Q: What surface of the target does this antibody Fv cover? The target is a Rhodobacterales protein containing a restriction system Mrr-like N-terminal domain.

Target sequence: MIYREDQIRIEALIELSNSKSGTLTTTQLIELLEDRLAPNGKDAKIVDGRSDTYFSQKVRNLVSHRDQGLGLANQGLAIYNSEDESWTITEKGRNSIST

Starting design: VH: QVQLQQSGPGLVKPSGTLSLTCAVSGASIFDSDDLSWVRQSPGRGLEWIGGIYDLEVTVYSPSLKSRVTMSVDQPKNQFSLHLTSVTAADTAVYYCARGSVLGDYWGQGTLVTVSS VL: DIQLTQSPSSLSVSVGDRVTITCRASQAITYYFAWYQQKPGKAPKLLLYAVSILASGVPSRFSGSGSGTDFTLTISSLQPEDFATYYCQHSDDEIFFGGGTKVEIK

Here is the predicted structure of the unmutated complex.
């Protein structure tokens, strides 16, 4: 299955909500998502000239797309800290996906 | 700031090929957005035609798969739709779309009429 | 293939009414589920995604719920700008739309 960015955004928000601190670095988020979603096919391939897979690159793209459209920051669902390279879920983000 | 501008003929003869192009401004299509085409007709409602993921993985609606192709022109920051062997049933408003959910950004819509 | 059946196909309602639109999937689907609003001559506009998350700028009178096969869009107090056609959508490897529900002034 190829994961689209919109799907990965939802899954990232779920991981942030499930974390005890509500904060995950991008690297921690990638690891958790790869463990749970088990990407395969093209998503598991290394991007030419890089260390990321196509899947992990799409997780990193959540950062560059955070402030427009349905980006997590633009929606007020999570805040990115560039010094720590981490995401922190907001109260709005937790409430959006509560069970 | 991101805008999608559609171009292409609004009239196509039966058995011909429908060809549309969507030009993206305000962002690069290299930013790994999903690109898609959707159409809408009075009798059929909204219908997803297909999408391009990661600029090279195409997925087409099964009902159209034998007649549809999509492509990306990275230097022009454009993507295109081709639908072959058209009939009156293909008369619809065609939309291009870009974004992390289908419909973050939409083109203006192009009415394509299939008529002799 | 997944079929999405919306009901009702149309509603006649008044400003201030509570509006409920349902979407039923032919088999259990995931939470990659969205609602769109469309006005005549315009492209569809995303209202909700992931079942219940409001898109940017969408008023809080819109809400979504559901799981499995049954999903609901609710407008708590209809406003004049809410007269439109509403579509449900499920996305997976493919994208499926419901047939639409037209909300009209009574």
């Amino acid at each position: 299955m190829i994961y689209r960015e919109d799907q990965i955004r939802i899954e990232a928000l779920i991981e942030l909500s499930n974390s005890k601190s509500g904060t995950l670095t991008t690297t921690q988020l990638i690891e958790l998502l790869e463990d749970r979603l088990a990407p395969n096919g093209k998503d598991a391939k290394i991007v030419d000239g890089r260390s990321d897979t196509y899947f992990s690159q799409k997780v990193r793209n959540l950062v560059s797309h955070r402030d427009q459209g349905l980006g997590l920051a633009n929606q007020g669902l999570a805040i990115y800290n560039s010094e720590d390279e981490s995401w922190t879920i907001t109260e709005k983000g937790r409430n959006s996906i509560s069970t | 700031q991101v805008q999608l501008q559609q171009s292409g003929p609004g009239l196509v003869k039966p058995s011909g090929t429908l060809s549309l192009t969507c030009a993206v401004s305000g962002a690069s299509i290299f930013d790994s957005d999903d690109l898609s085409w959707v159409r809408q007709s009075p009798g059929r409602g909204l219908e997803w035609i297909g999408g391009i993921y990661d600029l090279e993985v195409t997925v087409y609606s099964p009902s159209l798969k034998s007649r549809v192709t999509m492509s990306v022109d990275q230097p022009k920051n454009q993507f295109s739709l081709h639908l072959t062997s058209v009939t009156a049933a293909d008369t619809a408003v065609y939309y291009c779309a870009r974004g992390s959910v289908l419909g973050d950004y939409w083109g203006q819509g192009t009415l394509v009429t299939v008529s002799s | 293939d997944i079929q999405l059946t919306q009901s009702p196909s149309s509603l006649s309602v008044s400003v201030g009414d509570r509006v409920t639109i349902t979407c039923r999937a032919s088999q259990a689907i995931t939470y990659y589920f969205a609602w769109y609003q469309q006005k005549p001559g315009k492209a569809p506009k995303l209202l909700l995604y992931a079942v219940s998350i409001l898109a940017s700028g969408v008023p809080s009178r819109f809400s979504g719920s559901g799981s499995g096969t049954d999903f609901t869009l609710t407008i708590s107090s209809l406003q004049p700008e809410d007269f439109a056609t509403y579509y449900c959508q499920h996305s997976d490897d493919e994208i499926f739309f419901g047939g639409g529900t037209k909300v009209e002034i009574k």

A: It covers the target's N-terminal stretch and first helix, with Lys42 and Lys58 meeting the heavy chain, and Leu70, Gln75 and the C-terminal end mostly meeting the light chain. Binder residues carry H: or L:, target residues have no prefix, and numbering is sequential along each chain. All structures and binding effects here are computed estimates, untested by experiment.

Q: Would L:D92G with L:D93S hurt how this binder sticks to the target?

A: No, the prediction shows no real effect. In CDR-L3, position 92 hydrogen-bonds to Arg4 through its backbone, which glycine can do too, while position 93 only grazes the target either way. L:Ser91 gains backbone bonds to Arg4 and Gln7 without evident benefit. The starting sequence remains the working design.

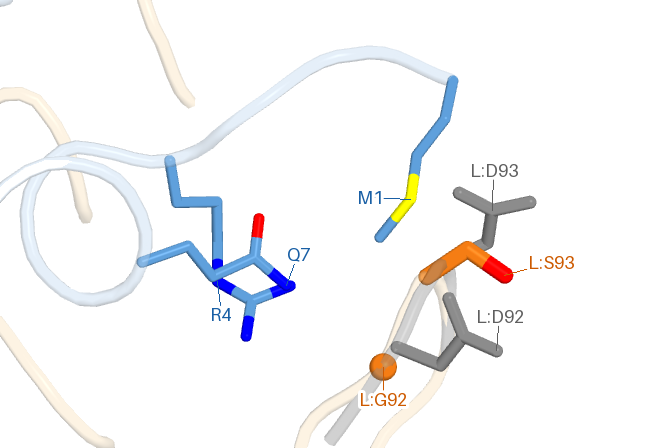
L:D92G and L:D93S beside Met1, Arg4 and Gln7, with old side chains gray, new ones orange and target residues blue. The close-ups each come from a single predicted structure, whose polar contacts are dashed; the text goes by what most predictions agree on, which may be fewer bonds.

Q: How does H:D31Y with L:I53Y rate for affinity: positive, negative or null?

A: Negative, by prediction, so both are dropped. In CDR-H1, the tyrosine lies against Tyr54, whereas the aspartate only brushes Asn61 and His65. In CDR-L2, L:Ile53 rests on Ser96 and Ile97; its replacement keeps Ser96 but trades Ile97 for Leu77 and Lys92. One ring may fit poorly, but the contacts don't establish which.

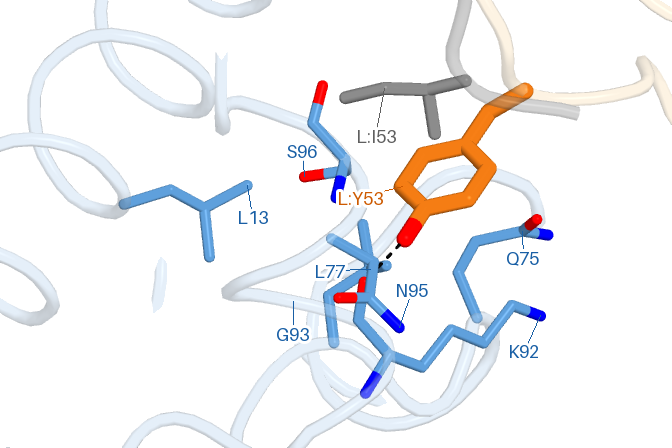
L:I53Y among target residues including Leu77, Lys92 and Ser96.

Q: Is the variant with H:D54S and L:Y32W worse at binding than the working design?

A: Yes, it is predicted to be worse. In CDR-H2, serine reduces a salt bridge with Lys58 to a hydrogen bond, though it also removes a like charge near Asp43. In CDR-L1, tryptophan still covers Gln7, Ile10 and Glu11 but loses the tyrosine's hydrogen bond to Glu11. Either polar loss could be responsible, and neither mutation is kept.

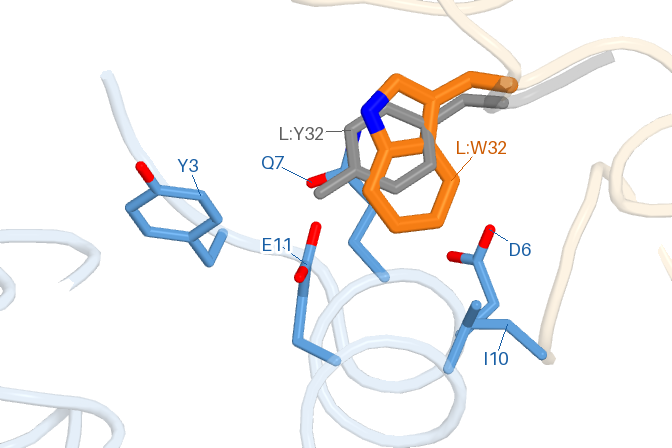
L:Y32W with nearby Gln7, Ile10 and Glu11.

Q: Would H:S100P with L:Y49S hurt binding?

A: Yes, it's predicted to hurt, and the pair is set aside. In CDR-H3, proline touches Asp6 but gives up serine's hydrogen bond to Arg9. The framework residue L:Tyr49 lies against Leu70 and bonds to Gln75, while serine, probably too short, makes no lasting contact.

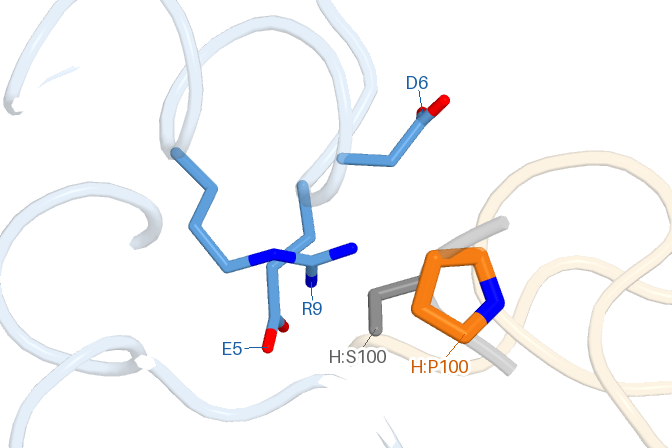
H:S100P near Glu5, Asp6 and Arg9.

Q: Rate L:L54M as positive, negative or null for affinity.

A: Null, most likely, going by the model. This CDR-L2 position goes from skimming Gln75 to bonding with it, but through the backbone, which needs no methionine. H:Asp104 also gains a bond to the Leu70 backbone. The leucine stays.

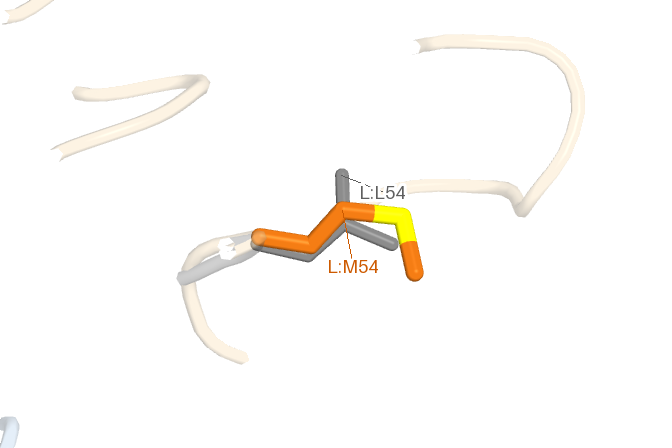
L:L54M, with no target residue near enough to draw.

Q: Does the variant with H:Y53A and H:V57Y bind worse than the working design?

A: No, it is computed to be about equivalent. Alanine removes the ring that rests on Arg4, while the new tyrosine keeps valine's contact with Lys42 and adds Ile2. Arg4 also loses its bond to L:Ser91 but picks up L:Asp93 and L:Ile95. Gains and losses may cancel, and neither CDR-H2 mutation is adopted.

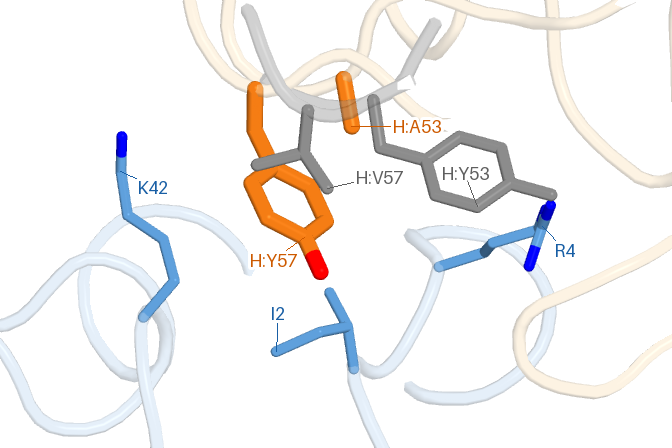
H:V57Y and H:Y53A alongside Ile2, Arg4 and Lys42.

Q: Would H:F30G weaken the binder's hold?

A: No, it's actually predicted to help. Neither residue at this CDR-H1 position makes steady contact with the target, so the effect looks indirect. H:Ser32 gains a hydrogen bond to Glu5, and H:Asp33 no longer puts its negative charge near that glutamate. H:Asp54 adds a backbone bond to Lys42, and H:Val57 meets Ile2. Glycine's flexibility may let the loops settle differently. H:F30G joins the working design.

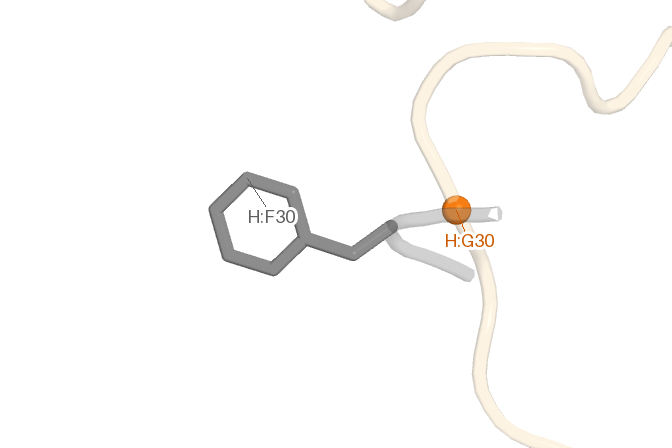
H:F30G, with no target residue within drawing distance.

Q: Is H:V101I with L:Y49F positive, negative or null for affinity?

A: Strongly negative in the prediction, so both are discarded. Isoleucine touches Asp6 just as valine does. Phenylalanine keeps Leu70 but lacks the hydroxyl that bonds to Gln75, and the backbone bond that L:Leu54 now makes to Gln75 disappears too. Losing hold of Gln75 is a plausible cause, though extra bulk in CDR-H3 could contribute.

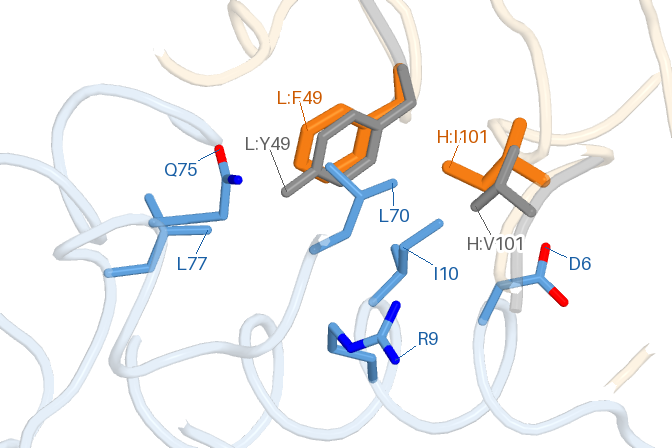
L:Y49F and H:V101I with target residues including Asp6, Leu70 and Gln75.

Q: Is the variant with L:S56Q and L:D92Q a worse binder than the working design?

A: Yes, it is expected to be worse and isn't retained. L:Ser56 bonds to Gln75 through both backbone and side chain, whereas glutamine bonds to Asn74 instead. L:Gln92 loses the backbone bond to Arg4 and only brushes Met1 and Gln7, although L:Ser91 gains such a bond. L:Leu54 also lets go of Gln75, and L:Tyr31 of Glu11. The cost can't be assigned to one mutation.

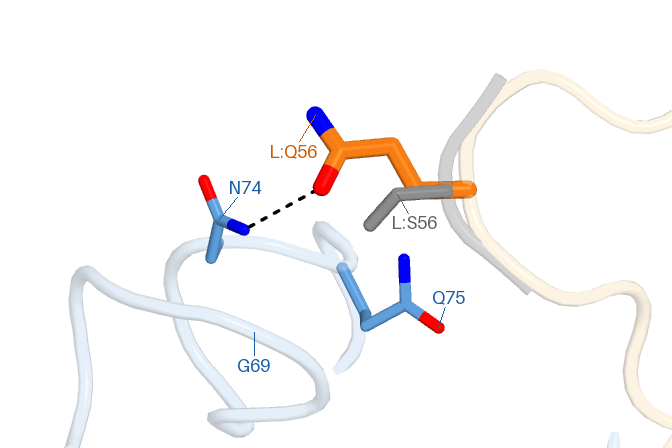
L:S56Q near Gly69, Asn74 and Gln75.

Q: Would H:E56K hurt how the binder sticks?

A: Yes, it's predicted to hurt badly. H:Glu56 forms a salt bridge with Lys42, and lysine puts a positive charge in the same place. Attraction turning into repulsion probably outweighs a new hydrogen bond to Tyr54. The bonds from H:Ser32 to Glu5 and H:Asp54 to Lys42 also vanish. The glutamate stays.

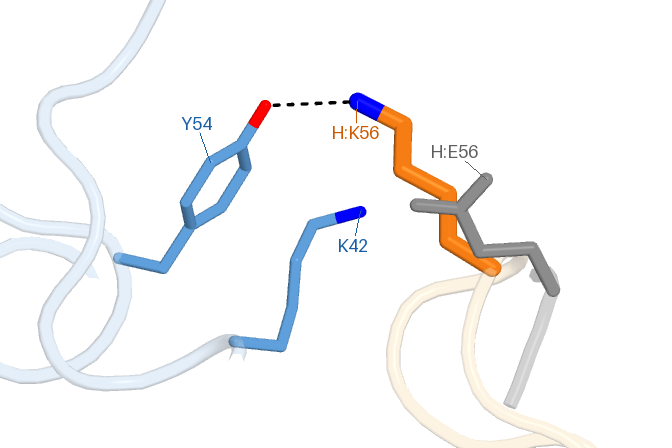
H:E56K beside Lys42 and Tyr54.

Q: How would you rate H:V101P with L:D92T for affinity?

A: Positive, according to the model, and both enter the working design. Proline keeps valine's contact with Asp6 and adds Leu70, while neighboring H:Ser100 gains hydrogen bonds to Asp6. L:Thr92 keeps the backbone bond to Arg4 and adds one to Gln7. Proline may steady CDR-H3 in a useful shape, but the gain belongs to the pair. It comes despite H:Ser32 releasing Glu5 and L:Tyr31 releasing Glu11.

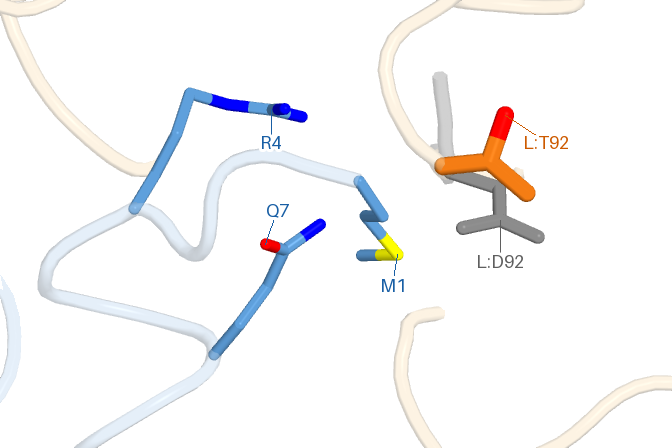
L:D92T with Met1, Arg4 and Gln7.

Q: Is the variant with L:L54I and L:T92N worse at binding than this working design?

A: Yes, it is modeled as worse, so leucine and threonine remain. Isoleucine preserves the backbone bond to Gln75. Asparagine keeps the one to Arg4 and touches Met1, but both position 92 and L:Ser91 lose their bonds to Gln7. That may be the cost, although H:Asp54 also loses packing against Lys58, and neither mutation is tested alone.

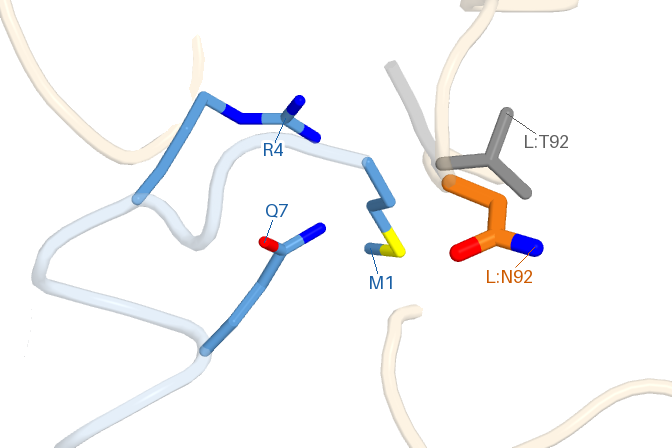
L:T92N next to Met1, Arg4 and Gln7.

Q: Would H:L55P hurt binding?

A: No, no real effect is expected. Neither leucine nor proline steadily engages the target from this CDR-H2 position. Elsewhere, L:Thr92 gains contact with Met1, while hydrogen bonds from H:Asp54 to Lys42 and L:Asp93 to Ile2 lapse. The working design is unchanged.

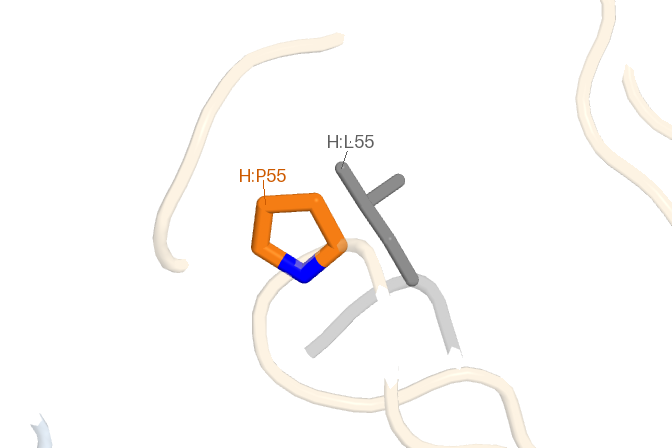
H:L55P, with no target residue close enough to appear.

Q: Rate H:G99L with H:L102S as positive, negative or null.

A: Positive for predicted affinity, and both are carried forward. Neither original CDR-H3 residue has a stable contact, but H:Leu99 now rests against Asp6 and H:Ser102 makes a backbone bond to Gln68. H:Pro101 reaches His65 and H:Ser32 regains Glu5, though some packing on Lys42 and Lys58 is lost. The loop seems to seat more fully, with neither mutation's share isolated.

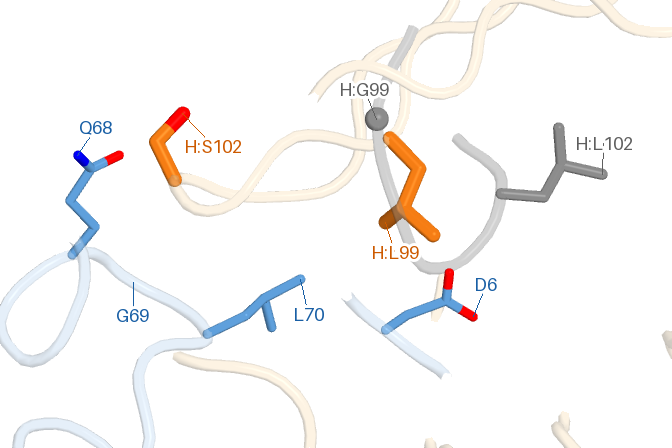
H:L102S and H:G99L near Asp6, Gln68, Gly69 and Leu70, with the old binder laid onto the new pose.

Q: Does the H:S100L variant bind worse than the working design?

A: Yes, it is predicted to be far worse, so serine stays. In the working design, H:Ser100 only grazes Leu70. Leucine presses against Arg4 and Asp6, while H:Ser32 loses Glu5 and H:Asp54 loses Ile2. A bulky nonpolar group beside these charged residues may shield them from water or displace neighboring loops.

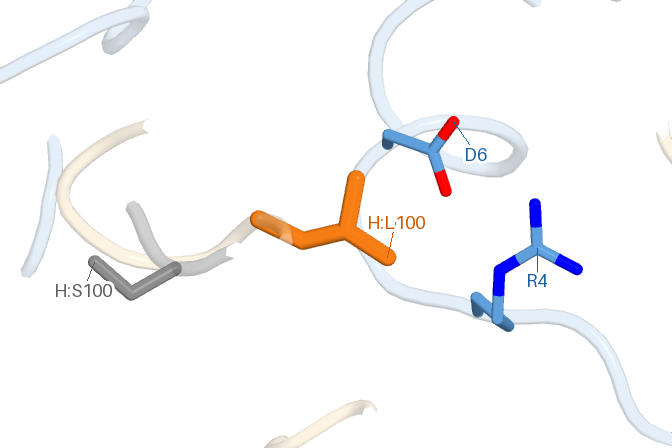
H:S100L beside Arg4 and Asp6.

Q: Which design comes out best overall?

A: The one carrying H:F30G, H:G99L, H:V101P, H:L102S and L:D92T. It is predicted to bind far better than the start, with a confidently modeled interface.

Its sequence is: VH: QVQLQQSGPGLVKPSGTLSLTCAVSGASIGDSDDLSWVRQSPGRGLEWIGGIYDLEVTVYSPSLKSRVTMSVDQPKNQFSLHLTSVTAADTAVYYCARLSPSGDYWGQGTLVTVSS VL: DIQLTQSPSSLSVSVGDRVTITCRASQAITYYFAWYQQKPGKAPKLLLYAVSILASGVPSRFSGSGSGTDFTLTISSLQPEDFATYYCQHSTDEIFFGGGTKVEIK

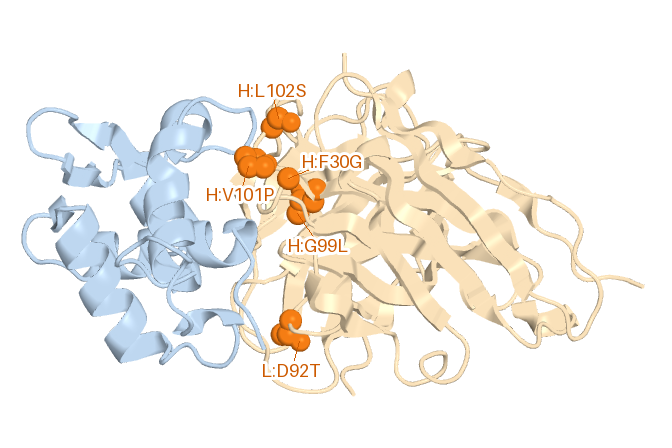
The whole final complex, with the target pale blue, the binder pale orange and side chains that differ from the start as orange spheres.

Q: What does this target want from a binder?

A: The predictions favor acidic side chains facing its lysines, most clearly H:Glu56 at Lys42 and probably H:Asp54 at Lys58. They also favor tyrosines that both pack and hydrogen-bond, L:Tyr32 at Ile10 and Glu11 and L:Tyr49 at Leu70 and Gln75, though that evidence comes from paired mutations. Arg4 is held by H:Asp34, H:Tyr53, L:Ser91 and the backbone of L:Thr92.

Loop shape appears to matter too. The models prefer glycine at H:30 and a CDR-H3 combining H:Leu99, a small H:Ser100, H:Pro101 and H:Ser102, whose backbone bonds to the target loop from Gln68 to Leu70. They disfavor a positive charge at H:56, leucine at H:100, and variants that give up the hydrogen bonds to Gln75.